# Tuning a Minibinder Against a Gemmatimonadota Phosphoesterase

The target was a phosphoesterase from Gemmatimonadota.

Target sequence: MTQSTTIIGLISDTHGLVRPEVFQALQGVSQIFHAGDVGPADVLTELATIAPVRAVWGNTDAPGRHDLVERIEEVIDGVRIVVTHGHEVGSTTPPRLVSAYPTAQVIVYGHTHRQLITKAARRIVINPGAAGPRRFDLQPSVAKLYIRNGQADVELIPLLVEEPTEEPTEE

Starting binder sequence: QSERADRRWRERALEILDEFKRLLGDLEIVSFSTTLLARIDLGDGDDDIVLVRYEARFRYPSGELIEVSNVQYYR

Here is the predicted structure of the unmutated complex.
């Protein structure tokens, strides 16, 4: 009778790390979309203890991995959703993503490691931020996507971590 | 007290707005606002963590509005 809310976990740029805070932050979601730069397959196995996981590959993931797809395209409760890493549009910006996926009502992307939400004409473009190792002073984060009766909304969920940022070793 | 952290996120506001302009291109700026989401006391009395949401509204030439936001933290 009453339509239930579908709650989807959004996570990106784990680069091999699933922080303990992710499990609490995404508790109760019905599935998880990963927007790329996953790292080893162990990441997806760990996330699957929360809910079923689907993931796109990012620019640092090896092409041809069977556990990753180029893009997720779904219609859930009347909402058209695209999940992509975003490196395919050049300079990864919301306008370029909208131009690439003009029929999507929700576009989830990653790549930039910067959480961001844009909303226009009932379209949402969201980067959940990076959930993996802390880059610079960016706050690790994930997000939730709420869908009910053809409507979508999003919530950014910072992962509050206190460890200082280590300078990354570029090899 | 916490005035130092408040000053820092306010001083960063113009840089954040410039980032939004770069992301959206040359659109008319309608509004820009900041919201303190949380103040987290670390228990030492010197530094708090502040979580701040920055929000801007821009207007397309058609008249349609687009909202952009992110969340930053400061210590």
């Amino acid at each position: 009778m009453t339509q239930s809310t579908t709650i989807i976990g959004l996570i990106s740029d784990t680069h091999g790390l699933v922080r303990p805070e992710v499990f609490q932050a995404l508790q109760g979601v019905s599935q998880i979309f990963h927007a790329g730069d996953v790292g080893p397959a162990d990441v997806l196995t760990e996330l699957a203890t929360i809910a079923p996981v689907r993931a796109v590959w990012g620019n640092t993931d090896a092409p041809g991995r069977h556990d990753l797809v180029e893009r997720i395209e779904e219609v859930i409760d009347g909402v058209r959703i695209v999940v992509t890493h975003g490196h395919e549009v050049g300079s990864t910006t919301p306008p370029r993503l909208v131009s690439a996926y003009p029929t999507a009502q929700v576009i989830v992307y990653g790549h930039t490691h910067r959480q961001l939400i844009t909303k226009a004409a009932r379209r949402i473009v969201i980067n959940p931020g990076a959930a993996g190792p802390r880059r610079f002073d960016l706050q690790p984060s994930v997000a939730k996507l709420y869908i009910r009766n053809g409507q979508a909304d999003v919530e950014l969920i910072p992962l509050l971590v206190e460890e200082p940022t280590e300078e990354p070793t570029e090899e | 007290q916490s005035e130092r952290a408040d000053r820092r996120w306010r001083e960063r506001a113009l840089e954040i707005l410039d980032e939004f302009k770069r992301l959206l291109g040359d659109l008319e700026i309608v509004s820009f606002s900041t919201t303190l989401l949380a103040r987290i006391d670390l228990g030492d009395g010197d530094d708090d963590i502040v979580l701040v949401r920055y929000e801007a509204r821009f207007r397309y030439p058609s008249g349609e509005l687009i909202e952009v936001s992110n969340v930053q933290y400061y210590r």

However plausible they appear, the structures and binding effects described here were all computed rather than measured.

## 1. L24A, I40V and S69A

The first variant combined L24A, I40V and S69A, and predicted affinity decreased sharply. In the starting binder, L24 on helix 1 rested against target P95, I40 on strand 1 met target L160, and S69 on strand 3 shared a backbone hydrogen bond with target I117. The variant could not be placed reliably on the target. Lost hydrophobic surface was a possible cause, but no single replacement could be blamed. The starting design remained the current lead.

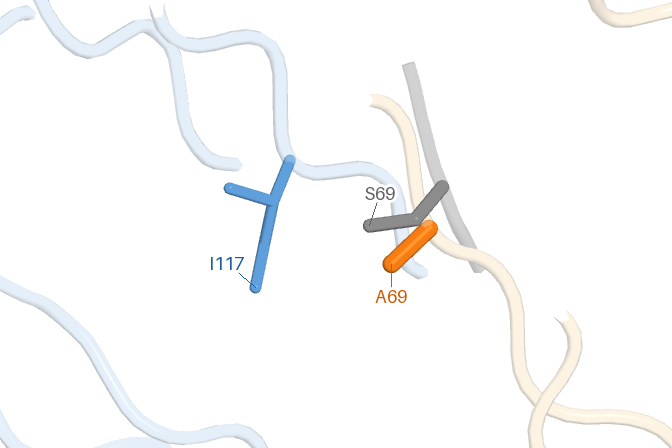
Binder replacement S69A beside target I117, with the old side chain in gray, the new one in orange and the target in blue. Here and below, any dashes link polar atoms that lie close in one sampled model; some don't hold up in repeat predictions, and the text doesn't count them.

## 2. S69D and V71H

With S69D and V71H, the binder was predicted to bind far more weakly. These strand 3 positions lost their backbone hydrogen bonds to target I117 and Q115, although H71 lay against target P158. New contacts, including a salt bridge from binder R12 to target D137, did not compensate. Aspartate is a poor strand former and valine a good one, so the replacements may have disturbed the pairing between the chains.

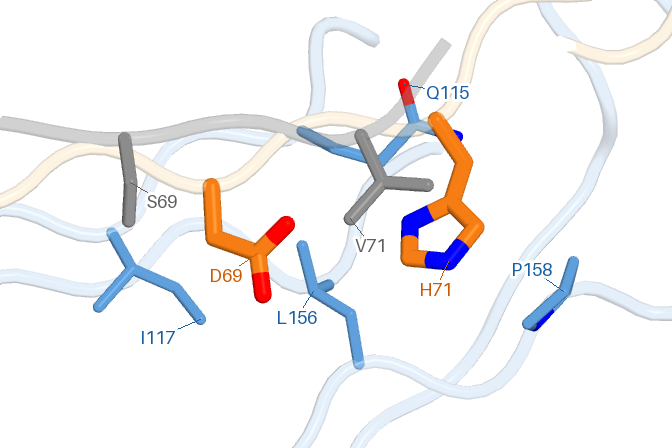
Binder replacements V71H and S69D with target Q115, I117, L156 and P158.

## 3. F20W

The single replacement F20W increased predicted affinity. Both the old and new rings on helix 1 lay against target L116, and the larger tryptophan probably covered this hydrophobic side chain more fully. Binder L23 lost its own contact with that leucine, while binder Y73 gained contact with target P158 and a hydrogen bond to the backbone of target L159. This variant became the current lead.

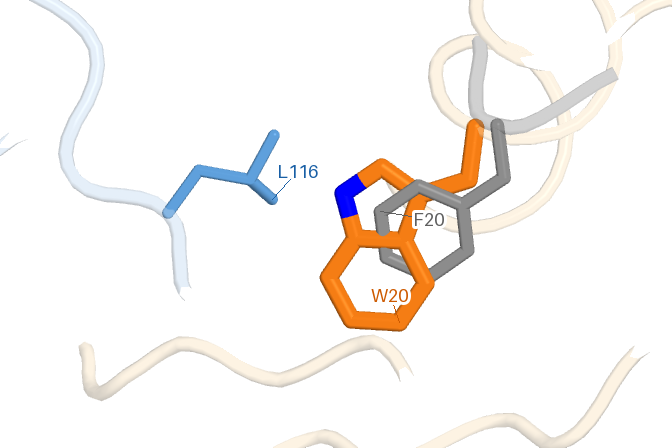
Binder replacement F20W with target L116.

## 4. E67W and V68A

Pairing E67W with V68A on strand 3 left predicted affinity about the same. Binder W67 kept the backbone hydrogen bond to target K119 and added packing against target I117 and K119. Binder A68 only grazed target L116 and T118, where valine had packed, while binder L24 reached target P94. Gains and losses may have cancelled, or each may have mattered little. Neither replacement was retained.

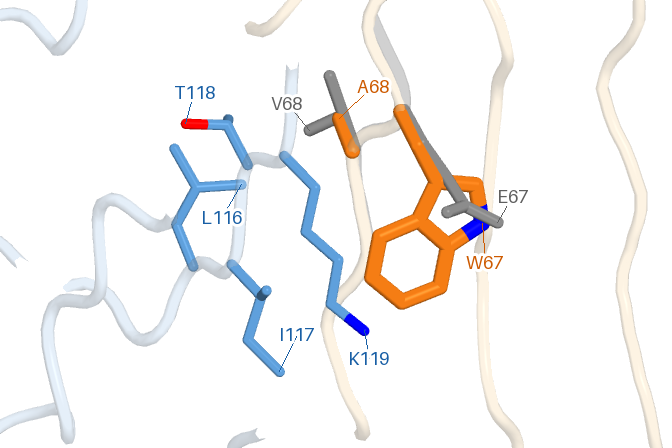
Binder replacements E67W and V68A with target L116, I117, T118 and K119.

## 5. E64P and V71Q

A variant carrying E64P and V71Q was far inferior by the score. Binder Q71 preserved valine's contacts with target Q115 and P158, but P64 lost glutamate's hydrogen bond to the backbone of target A121. Other strand 3 contacts also disappeared, including binder V68 with target T118 and the bond from binder Y73 to target L159. Proline restricts the backbone and lacks an amide hydrogen, so it may have distorted the strand, although its effect was not isolated.

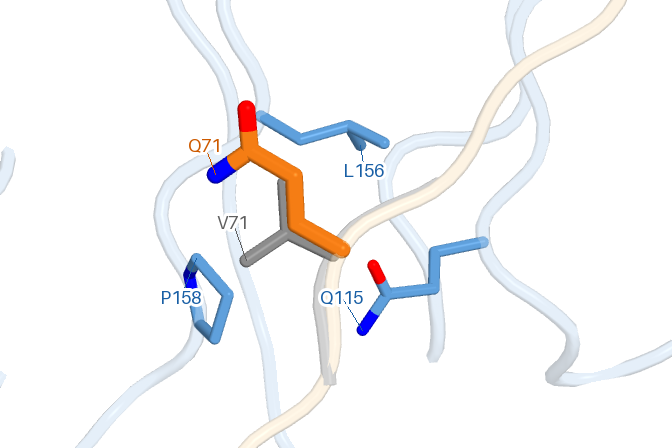
Binder replacement V71Q with target Q115, L156 and P158.

## 6. E64V

E64V made no appreciable difference to predicted affinity, and the current lead stood. Valine only brushed target A121, giving up the hydrogen bond there. Binder E19 also lost its salt bridge with target R114, and binder Y73 its contacts with target P158 and L159. The bond to target A121 thus appeared dispensable, suggesting that its loss alone had not caused the decline in variant 5.

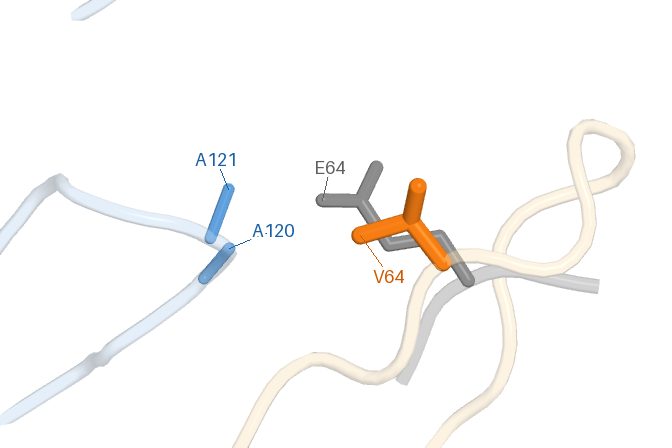
Binder replacement E64V with target A120 and A121.

## 7. L42N and L51M

The combination of L42N and L51M scored about level with the current lead. Binder position 42, in a loop, made no lasting contact with the target in either form. On strand 2, the flexible M51 settled against target P158 and L160, which leucine had only skimmed. This closer packing brought no evident benefit, and the variant was set aside.

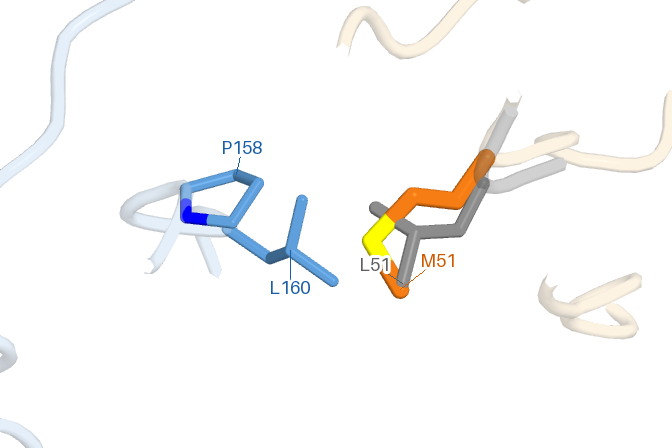
Binder replacement L51M with target P158 and L160.

## 8. A5E

Predicted affinity was essentially unchanged by A5E. Neither alanine nor glutamate at this early position in helix 1 engaged the target steadily, so the added charge presumably had no partner there. The replacement was not kept.

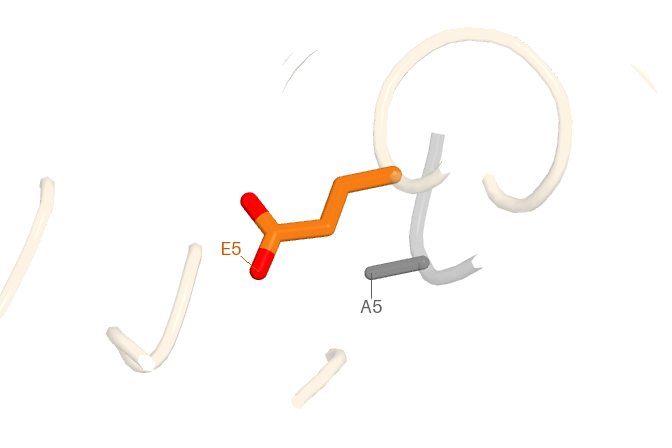
Binder replacement A5E, with no target residue near enough to draw.

## 9. L42F and I66R

Introducing L42F and I66R caused a large decrease in predicted affinity. Binder L42 had made no sustained target contact, whereas I66 on strand 3 had nestled against target T118 and A120. No trustworthy binding arrangement emerged for the variant. A long, charged arginine may have been ill suited to this small, uncharged patch, though an effect of phenylalanine on the loop could not be excluded.

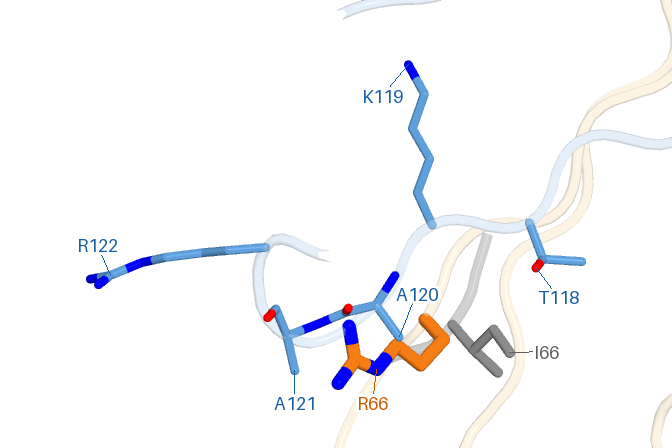
Binder replacement I66R, with the variant laid onto the earlier design's pose, beside target T118, K119, A120, A121 and R122.

## 10. L24F and Q72L

The variant with L24F and Q72L was predicted to bind more tightly. On helix 1, binder L24 had touched only target P95, whereas F24 reached P94, P95 and T118. Aromatic faces pack well against proline rings, which offered a likely explanation, although the two replacements were not separated. On strand 3, L72 met target Q139 just as glutamine had.

Binder N70 gained a hydrogen bond to the backbone of target Q115, while binder E64, I66 and V68 lost contacts with target A121, A120 and T118, respectively. Both replacements joined W20 in the current lead.

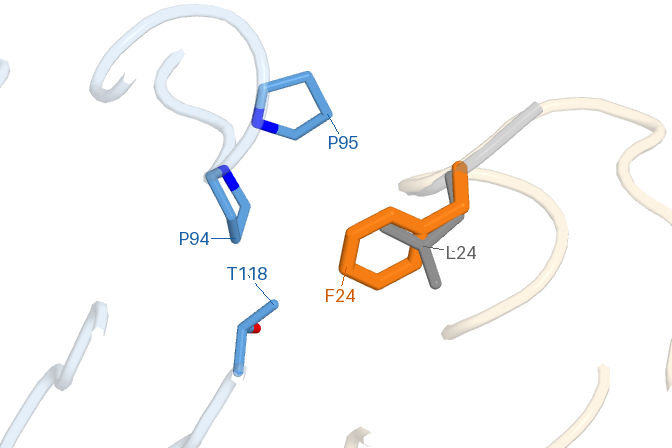
Binder replacement L24F with target P94, P95 and T118.

## 11. L51Y, E67L and N70T

Together, L51Y, E67L and N70T left the score roughly where it was. Binder Y51 still lay against target P158, L67 kept the backbone pairing with target K119, and T70 still bonded to the backbone of target Q115. Position 70 lost its packing there, while binder I49 gained contact with target L160. The survival of the main interactions probably explained the tolerance. The current lead was unchanged.

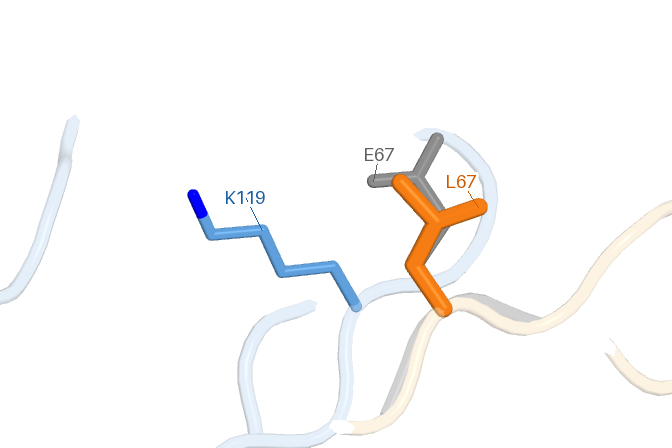
Binder replacement E67L with target K119.

## 12. F24Y and V68I

Predicted affinity decreased with F24Y and V68I. Binder Y24 retained contact with target P95 but lost P94 and T118. On strand 3, I68 kept target L116 and added T118, and binder I66 regained target A120. The tyrosine hydroxyl may have fitted poorly beside the prolines, or the larger isoleucine may have displaced the ring from target T118. The paired replacements left both readings open.

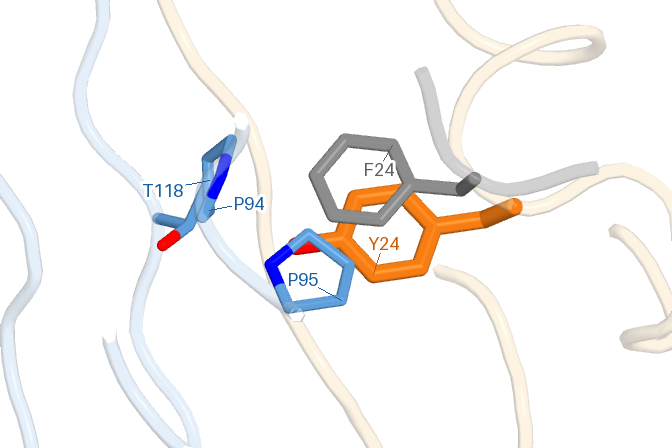
Binder replacement F24Y with target P94, P95 and T118.

## 13. I29D

The I29D variant was predicted to bind much more weakly. Neither residue at this strand 1 position contacted the target consistently, so the effect appeared indirect. Binder V68 shifted from target L116 to T118, and binder N70 lost its hydrogen bond to target Q115. Exchanging a hydrophobic strand former for aspartate may have unsettled the fold that supported strand 3.

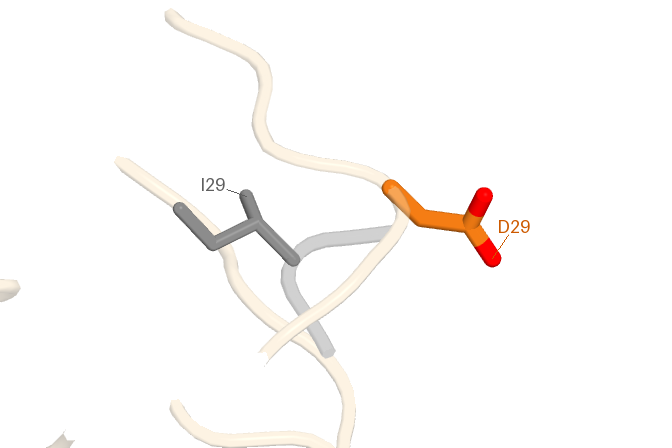
Binder replacement I29D, with the old binder laid onto the new pose and no target residue near enough to draw.

## 14. L23F

L23F gave a variant that was inferior by the score. On helix 1, leucine had touched target T93, and phenylalanine extended this to P94 and L116. Binder R12 also formed a salt bridge with target D137, and binder E64 recovered its bond to target A121. These gains did not explain the decline; crowding near binder W20 and F24 was one possibility.

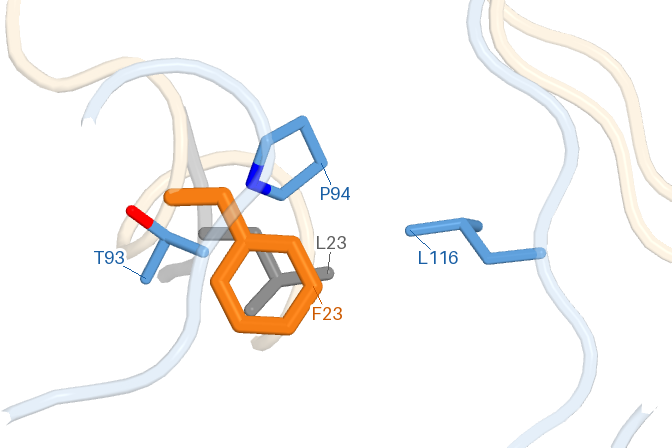
Binder replacement L23F with target T93, P94 and L116.

## 15. L36V, I66V and V68A

Combining L36V, I66V and V68A increased predicted affinity. Binder position 36 on strand 1 still had no stable target contact, and position 66 remained only lightly in touch with target T118, K119 and A120. A68 gave up valine's packing against target L116. Farther along strand 3, V71 gained a backbone hydrogen bond to target Q115 as N70 lost its bond there, and L72 came against the same glutamine. Binder I49 also reached target L160.

Smaller side chains may have let the sheet settle differently, but none could be credited alone, and V68A had earlier been part of a neutral pair. All three were carried into the current lead.

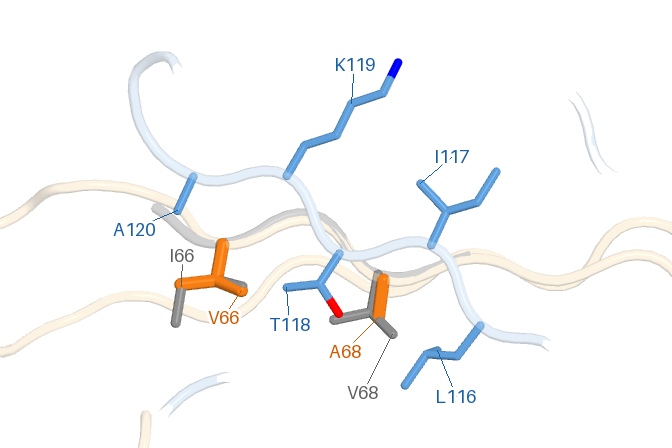
Binder replacements V68A and I66V with target L116, I117, T118, K119 and A120.

## 16. K21R, D41P and S62N

With K21R, D41P and S62N, predicted affinity held about steady. Binder position 21 on helix 1 and loop positions 41 and 62 had no persistent target contact before or after. Binder I49 lost its packing against target L160 at no apparent cost. These replacements were not adopted.

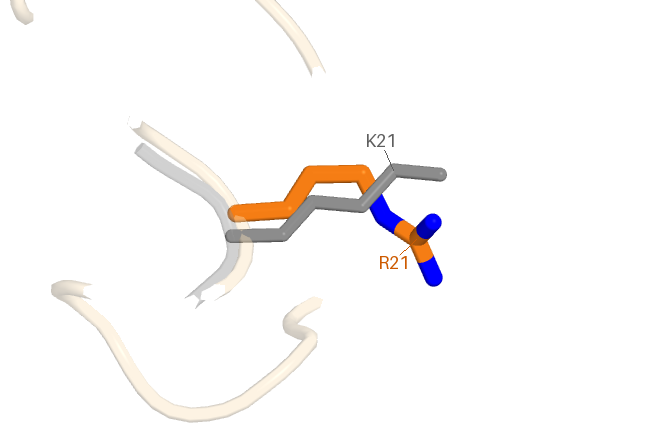
Binder replacement K21R, with no target residue near enough to draw.

## The final design

Variant 15 was the best overall and was far superior to the starting design by the score. It carried F20W, L24F, L36V, I66V, V68A and Q72L, and its interface was predicted with confidence.

Final binder sequence: QSERADRRWRERALEILDEWKRLFGDLEIVSFSTTVLARIDLGDGDDDIVLVRYEARFRYPSGELVEASNVLYYR

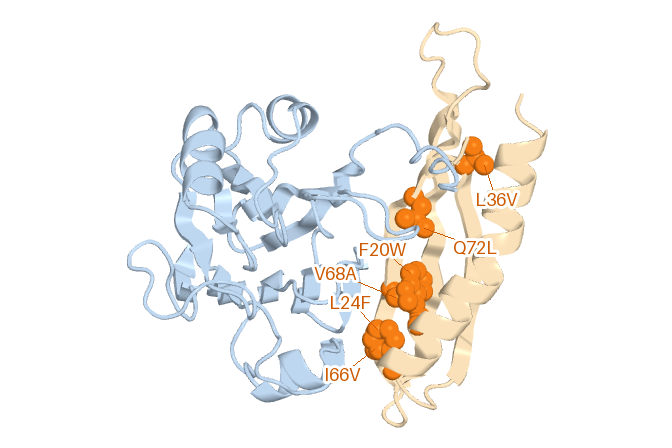
The whole final complex, with the target in pale blue, the binder in pale orange and side chains that differ from the start as orange spheres.

## What this target wanted from a binder

The predictions favored a binder strand paired with the target, with backbone hydrogen bonds from positions 67, 69 and 71 to target K119, I117 and Q115. Position 67 tolerated glutamate, tryptophan or leucine, as expected for a backbone interaction. The best design kept S69 and V71 and had compact side chains at 66 and 68.

On helix 1, the predictions favored tryptophan at 20 against target L116, leucine at 23 against target T93, and phenylalanine at 24 against target P94, P95 and T118, though the last arrived together with L72. Nonpolar and aromatic side chains at binder positions 49, 51, 71 and 73 covered target L156, P158 and L160, while L72 lay against target Q115 and Q139. Salt bridges joined binder R8 to target E163 and binder E19 to target R114, but their value was not tested directly.

The clearest things to avoid were aspartate at binder position 29 and phenylalanine at 23, each of which lowered predicted affinity alone. Combined replacements also cautioned against proline at 64, arginine at 66, aspartate at 69, and alanine or tyrosine at 24. Overall, the predictions favored well-fitted aromatic rings beside an undisturbed strand, and additional contacts alone did not ensure improvement.